# Shaping a minibinder for a DUF4376 protein

The target was a bacterial DUF4376 domain-containing protein, possibly represented here by a single domain. Its site consisted mostly of loops, with a mix of acidic, aromatic and aliphatic side chains, alongside a short stretch of helix.

Target sequence: MAFKLNGNPLAVDVPFSVGNVNYPANWLRLSTAEEKTALGITEVADDPVYDHRFYYGNGTAKALDDVNATYDEDDPEGSYKKGDLMKDENGNQMVNLGVKSILKAQEKNIAGSLLARYDWYVVRKAEKDVAIPTAITTYRDAVRTACNTRETEIDACTDTAALVTLYGASYDENGNFEKMNMTQYPVDPEI

The starting minibinder, 63 residues long: QLLSIPERIRIIEKMEEVIKKIIELIRQLEASGGSGSSDTKKIKAEIKRLRYILKFLSNQLRQ

This is the structural model for those sequences.
């Protein structure tokens, strides 16, 4: 439940003033709609909650693909104009990253964390020439494969709804959980 | 309307890279003595452009 006084946010359970008159903290809860209207107070709907992976807070879907960054104003001294492409410090095109690029980077970070748990086996092989257990080698290869597959699945999405579905679950005809839609990372051998 | 944590981290990392370049250019400008040569003018213009990029990135974090 949200309120505004003459278009400005008005907090519930906080004392407030209209003109020279002070109102107690509980006034919004106890007053009628007519009493609120008489003071210029309106009730507005609470904003919906959106998954910020895919949507801005106002419900607008985030762009799927990268978009080149451009200047939004002219340089008063003429070095660039509105609409000119922005280049970074190394001359590379600056981009506003789309959701797909951000999600794929997250997948690489997840895979990296899974691999890191067993990096010490690789260090031990390098330092002491002790063989890495086959279960660990198999697991690490499967993590890399799953990461690549999940990135391909992200790339295959053509709209926001497809991404939402990809990151969601499937249920059987009785409403019971069946599977996660995206390819899953392998089970940790825990050795 | 708030950016996700990974989106914010990416922006912050890019700002750090831009800051490093600005510091490098300031050092080049100091080494040249600030004489107003065409090279000095180009360095100053690049610093100004990179500061715009920092402002642009900072504004994205407030979204």
């Amino acid at each position: 439940m949200a309120f505004k006084l003459n278009g400005n946010p008005l907090a519930v359970d906080v004392p407030f003033s209209v003109g020279n008159v002070n109102y107690p903290a509980n006034w919004l809860r106890l007053s009628t709609a007519e009493e609120k209207t008489a003071l210029g107070i309106t009730e507005v709907a609470d904003d919906p909650v959106y998954d910020h992976r895919f949507y801005y807070g106002n419900g607008t879907a985030k762009a799927l693909d990268d978009v080149n960054a451009t200047y939004d104003e002219d340089d008063p001294e003429g070095s660039y104009k509105k609409g000119d492409l922005m280049k970074d410090e190394n001359g590379n095109q600056m981009v506003n990253l789309g959701v797909k690029s951000i999600l794929k980077a997250q997948e690489k970070n997840i895979a990296g964390s899974l691999l890191a748990r067993y990096d010490w086996y690789v260090v031990r092989k390098a330092e002491k020439d002790v063989a890495i257990p086959t279960a660990i080698t198999t697991y690490r290869d499967a993590v890399r494969t799953a990461c690549n597959t999940r990135e391909t699945e992200i790339d295959a999405c053509t709209d926001t709804a497809a991404l939402v579905t990809l990151y969601g679950a499937s249920y059987d005809e009785n409403g019971n959980f069946e599977k996660m839609n995206m390819t899953q990372y392998p089970v940790d051998p825990e050795i | 309307q708030l950016l996700s944590i990974p989106e914010r981290i990416r922006i912050i990392e890019k700002m750090e890279e831009v800051i490093k370049k600005i510091i490098e250019l300031i050092r080049q400008l100091e080494a040249s003595g600030g004489s107003g040569s065409s090279d000095t003018k180009k360095i100053k213009a690049e610093i100004k452009r990179l500061r715009y990029i920092l402002k642009f990135l900072s504004n994205q974090l407030r979204q």

All structures and binding outcomes here were predicted computationally; none was measured in an experiment. Each candidate was made from the best design so far, called the reference, and compared with it. The first reference, the starting design, could not be placed reliably on the target.

## The second helix and the acidic loop

The first candidate carried Y52R in the binder's second helix and was predicted to bind more weakly. An aromatic ring gave way to a flexible, positive side chain, but neither design had a dependable pose, so contacts could not explain the result.

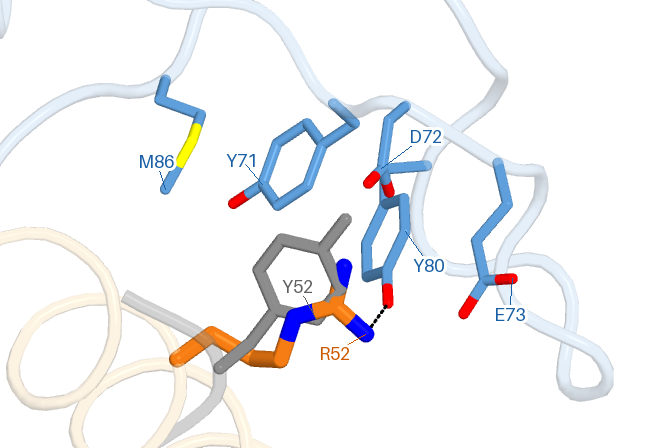
Y52R near target Tyr71, Asp72 and Glu73, with the old side chain in gray, the new in orange and target residues in blue. Here and below, any dashes link polar atoms that lie close in one sampled model; the text goes by what most predictions agree on, which may be fewer bonds.

With K44R/K48Y, in the same helix, predicted affinity increased greatly. The binder now took a well-defined position: its Arg44 formed a salt bridge with target Glu77, and its Tyr48 lay against target Pro76 and Glu77. A charge pair beside a broad ring plausibly suited this acidic loop, though neither substitution was tested alone. This candidate became the reference.

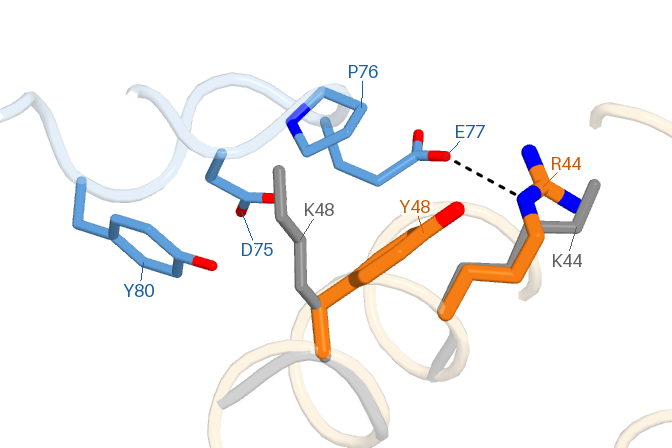
K44R/K48Y beside target Asp75, Pro76, Glu77 and Tyr80, with the old binder laid onto the new pose.

Q1H/R44N was predicted to bind much more weakly. Binder residue 1 only grazed the target in either form, while the shorter, neutral Asn44 lost the salt bridge to target Glu77. Binder Leu2 also left target Val99 and Leu103, and new salt bridges from binder Lys14 to target Asp88 and Glu89 apparently did not compensate.

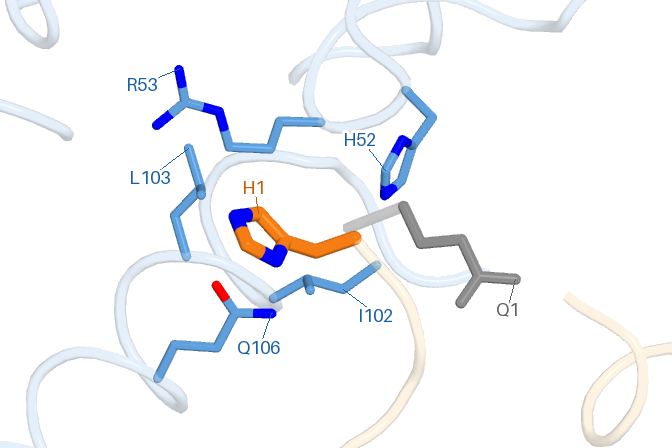
Q1H near target His52, Arg53 and Gln106.

## The helix face and the N-terminal loop

Predicted affinity was far lower for A45K/F56I. In the reference, binder Ala45 touched target Glu77, and binder Phe56 nestled among target Ala69, Met94, Val95 and Asn96. The candidate adopted a different pose in which both new side chains made only glancing contact. Branched isoleucine may have been a poor substitute for a flat ring, or lysine too long for the alanine's place.

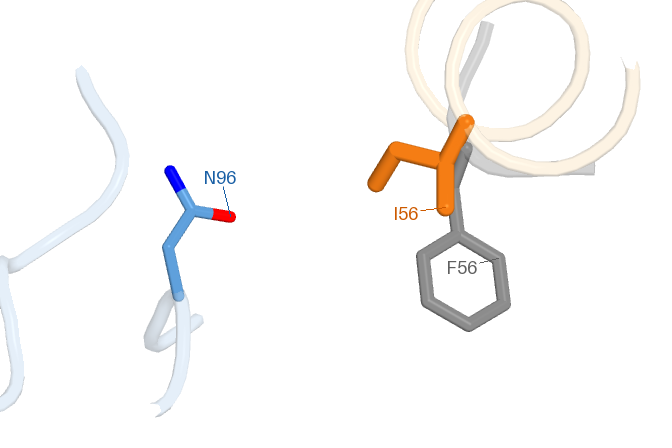
F56I near target Asn96, with the old binder superimposed on the new pose.

L3G/Y52K was expected to hurt binding badly. Binder Leu3 had rested on target Ile102, while binder Tyr52 had lain against target Tyr71 and Tyr80 and hydrogen-bonded to Asp72 and Glu73. The candidate had no reliable pose, which could reflect the loss of either the leucine or the ring.

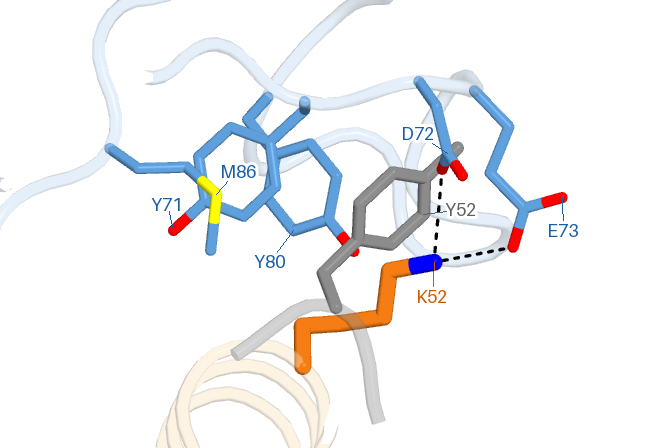
Y52K among target Tyr71, Asp72, Glu73 and Tyr80.

For L2V/F56A, predicted affinity decreased sharply. Binder Leu2 had fitted against target Arg53, Val99, Ile102 and Leu103, its backbone hydrogen-bonded to target Gln106. Shrinking both it and binder Phe56 removed nonpolar surface at separate patches, a likely reason that no clear pose remained.

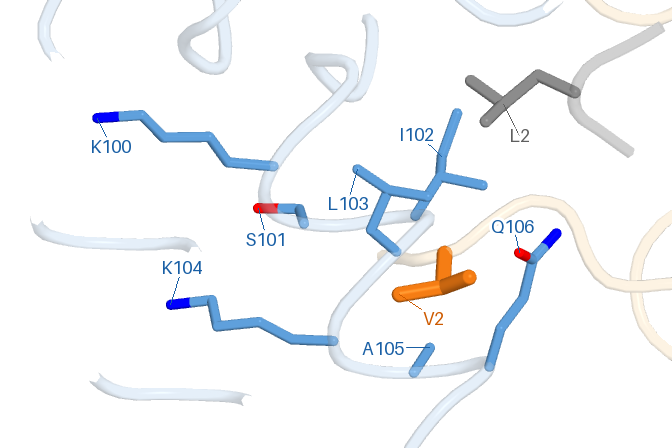
L2V near target Ile102, Leu103 and Gln106, with the variant laid onto the earlier design's pose.

The L3F/K41A candidate was predicted to bind far more weakly. Local contacts offered little explanation, since binder residue 3 still met target Ile102 and binder residue 41 still skimmed target Glu77. Farther away, binder Tyr52 parted from target Tyr80 and binder Arg62 from target Tyr56, suggesting a subtle change in fit.

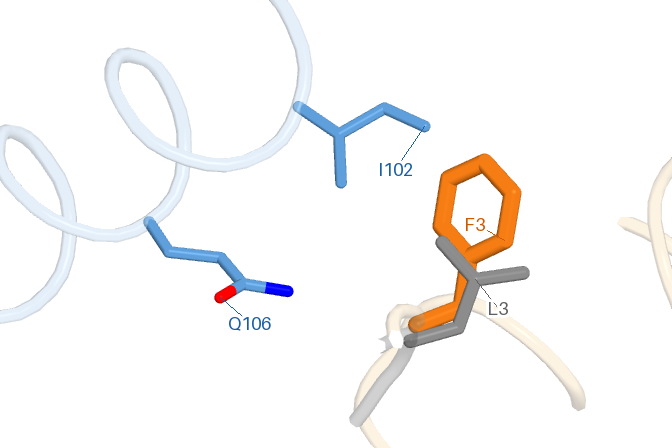
L3F beside target Ile102 and Gln106.

Y52H/I53R was predicted to bind more tightly. Binder His52 kept the packing on target Tyr71 and Tyr80 and the hydrogen bond to Asp72, gave up the bond to Glu73, and reached Met86. Binder Arg53 stayed against target Met94 and added a salt bridge to target Glu89. Nearby, binder Arg49 gained contact with target Ser79 and Tyr80.

A smaller polar ring may have fitted the loop better, and arginine can supply both a nonpolar stem and a charged tip. Their contributions could not be separated, and both passed into the new reference.

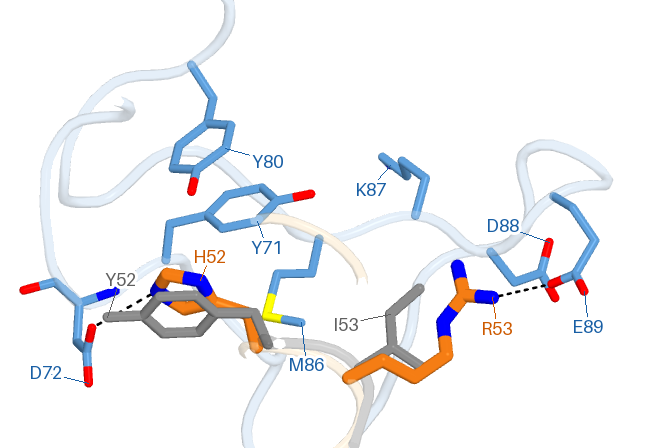
Y52H/I53R with target Tyr71, Asp72, Tyr80, Met86 and Glu89.

## The binder's ends and the target helix

Predicted affinity was much lower with L2T/Q63E. The small, polar Thr2 lost the leucine's hold on the target helix. Binder Gln63 had touched target Ile102 and hydrogen-bonded with target Lys62 and the Leu97 backbone, none of which Glu63 retained. Binder Leu3 and Glu7 also lost their partners, suggesting that this whole end had loosened.

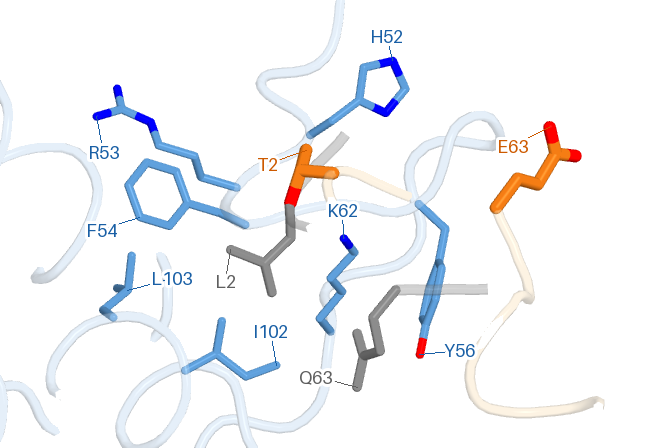
L2T/Q63E near target Arg53, Tyr56, Lys62 and Ile102.

L2K, made alone, was predicted to bind much more weakly. The binder no longer had a trustworthy pose, and here the effect belonged to one position. Lysine probably failed to replace leucine because it brought a charge to the nonpolar patch of target Val99, Ile102 and Leu103, next to the positive target Arg53.

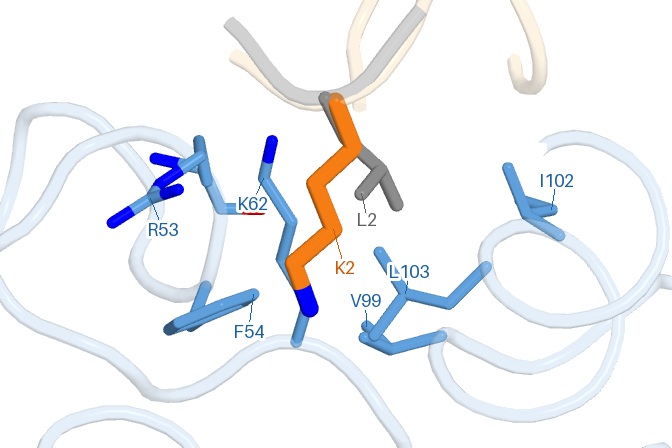
L2K near target Arg53, Val99, Ile102 and Leu103, with the variant placed on the earlier design's pose.

L2Q/R49V brought a large decrease in predicted affinity. Glutamine put a polar amide in place of binder Leu2, while valine replaced binder Arg49, which had lain against target Tyr71 and Tyr80 and hydrogen-bonded to Ser79. No convincing pose emerged. Losing the leucine might have been enough, so the cost of the valine remained unknown.

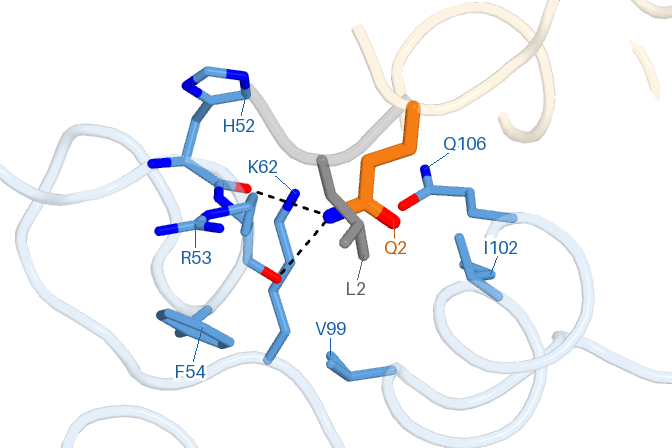
L2Q among target Arg53, Val99, Ile102 and Gln106.

## Along the target's loops

K55L/F56Y was predicted to bind more weakly. Binder Leu55 could not keep the lysine's salt bridge to target Asp72. Binder Tyr56 preserved the phenylalanine's packing and added a hydrogen bond to the backbone of target Val95, while binder His52 lost touch with target Met86. The missing charge pair was a plausible cause, although the added hydroxyl could also have disturbed the fit.

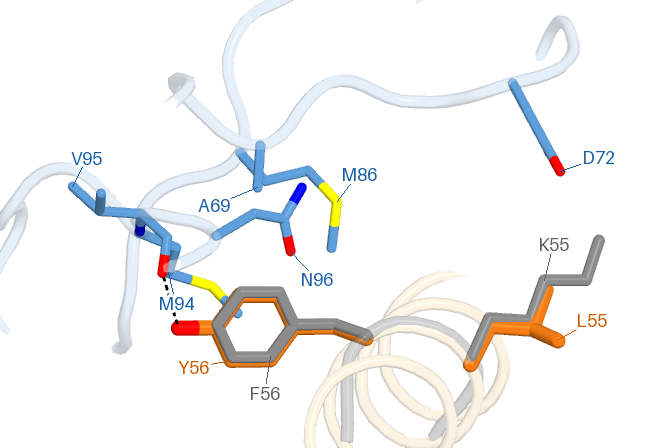
K55L/F56Y with target Ala69, Asp72, Met94, Val95 and Asn96.

With A45T, predicted affinity increased. Where binder Ala45 had touched target Glu77, threonine hydrogen-bonded to target Asp75 and sat against both Asp75 and Tyr80. Its hydroxyl and methyl groups seemed well matched to a carboxylate beside a ring. Binder Tyr48 also shifted from target Pro76 toward Tyr71 and Asp74, bonding to the Glu73 backbone, though binder Arg49 let go of target Ser79 and binder His52 of target Tyr80. This candidate became the reference.

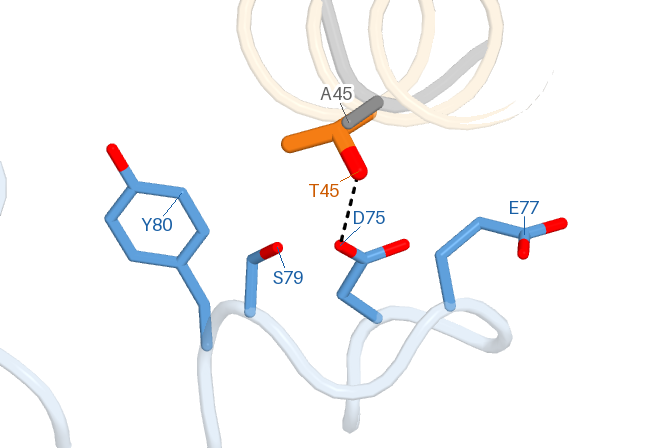
A45T beside target Asp75, Glu77, Ser79 and Tyr80.

## The terminal loops and both helices

Q63L left predicted affinity about the same. Binder Leu63 kept the backbone hydrogen bond to target Lys62 and leaned on that residue, giving up target Leu97 and Ile102. Binder Glu7 also lost its bond to target Gln106. The new packing may have offset these losses, or they mattered little. The reference kept its glutamine.

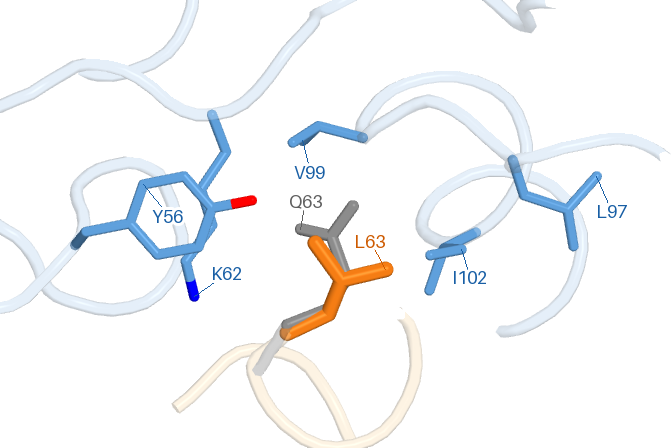
Q63L near target Lys62, Leu97 and Ile102.

S4T was expected neither to help nor to hurt appreciably. Both serine and threonine merely brushed target Gln106, leaving the extra methyl group little to do. Binder Glu7 gained some packing on that glutamine, but the substitution was not retained.

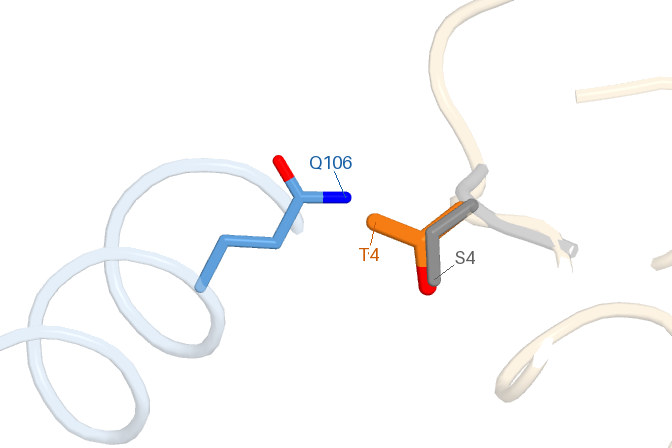
S4T beside target Gln106.

K41D/F56V was predicted to bind far more weakly, and its placement was uncertain. Binder Lys41 had lain against target Glu77, where an aspartate could be repelled. Valine also removed the binder ring that had covered target Ala69 and Met94 through Asn96. Either change could have been responsible.

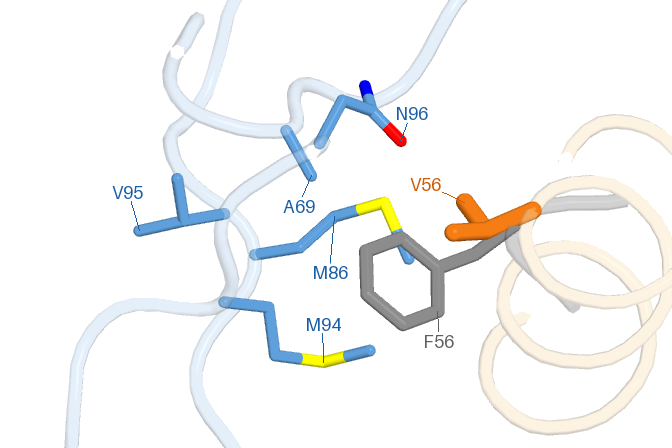
F56V near target Ala69, Met94, Val95 and Asn96, with the variant overlaid on the earlier design's pose.

For R10E, in the binder's first helix, predicted affinity was essentially unchanged. Neither side chain made lasting contact with the target, which probably explained why a full charge reversal was tolerated. The reference stayed as it was.

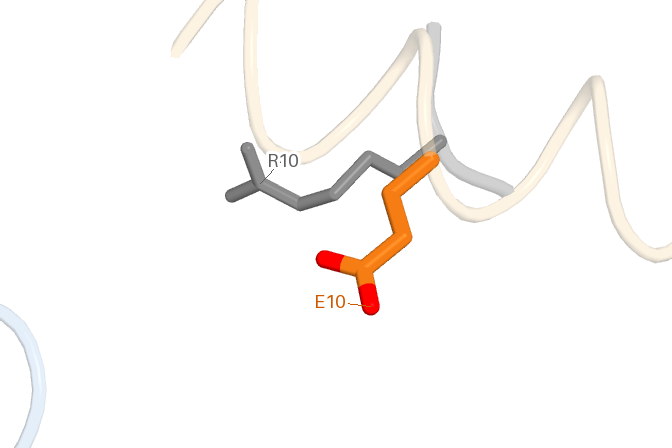
R10E, with no target residue close enough to be drawn.

P6A/R49K was predicted to bind about as tightly as the reference. Binder residue 6 had no stable partner in either form. Binder Lys49 lost the arginine's hydrogen bond to target Tyr80 but still lay along target Tyr71 and Tyr80, hinting that the long side chain mattered more than that bond. Neither substitution was kept.

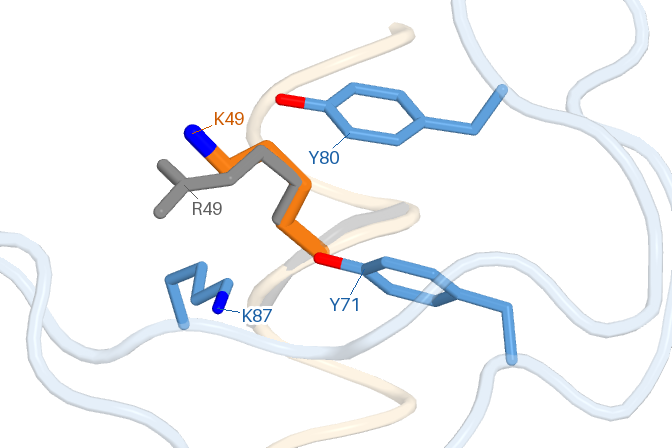
R49K with target Tyr71, Tyr80 and Lys87.

## The interface as a whole

The best design was K44R/A45T/K48Y/Y52H/I53R, with every retained substitution in the second helix. Its predicted affinity was far higher than that of the starting design, and its modelled interface was well defined.

Final sequence: QLLSIPERIRIIEKMEEVIKKIIELIRQLEASGGSGSSDTKKIRTEIYRLRHRLKFLSNQLRQ

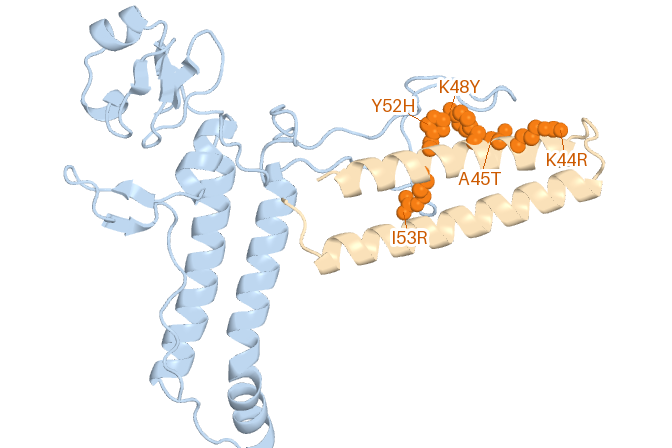
The final complex, with the target in pale blue, the binder in pale orange and side chains that differ from the start as orange spheres.

The predictions favored a binder with nonpolar anchors and a helix face matched to the target's acidic, tyrosine-bearing loop. The clearest anchor was binder Leu2, against target Val99, Ile102 and Leu103. Binder Phe56 appeared to be another, against target Ala69 and Met94 through Asn96, although it was only ever replaced alongside a second substitution.

Along the binder's helix, the favored combination had Arg44 by target Glu77, the small hydrogen-bond donor Thr45 by target Asp75, and rings at 48 and 52 against target Tyr71. Long, positive side chains completed that face: arginine or lysine at 49 on the target tyrosines, binder Arg53 on target Met94, and binder Lys55 paired with target Asp72.

The predictions argued against making binder position 2 smaller, polar or charged. With less certainty, because the substitutions came in pairs, they also disfavored removing the ring at 52 or 56, replacing Leu3, putting lysine at 45, or losing the positive charge at 41, 44 or 55. Binder positions 4, 6, 10 and 63 accepted the substitutions tried with little change in predicted affinity.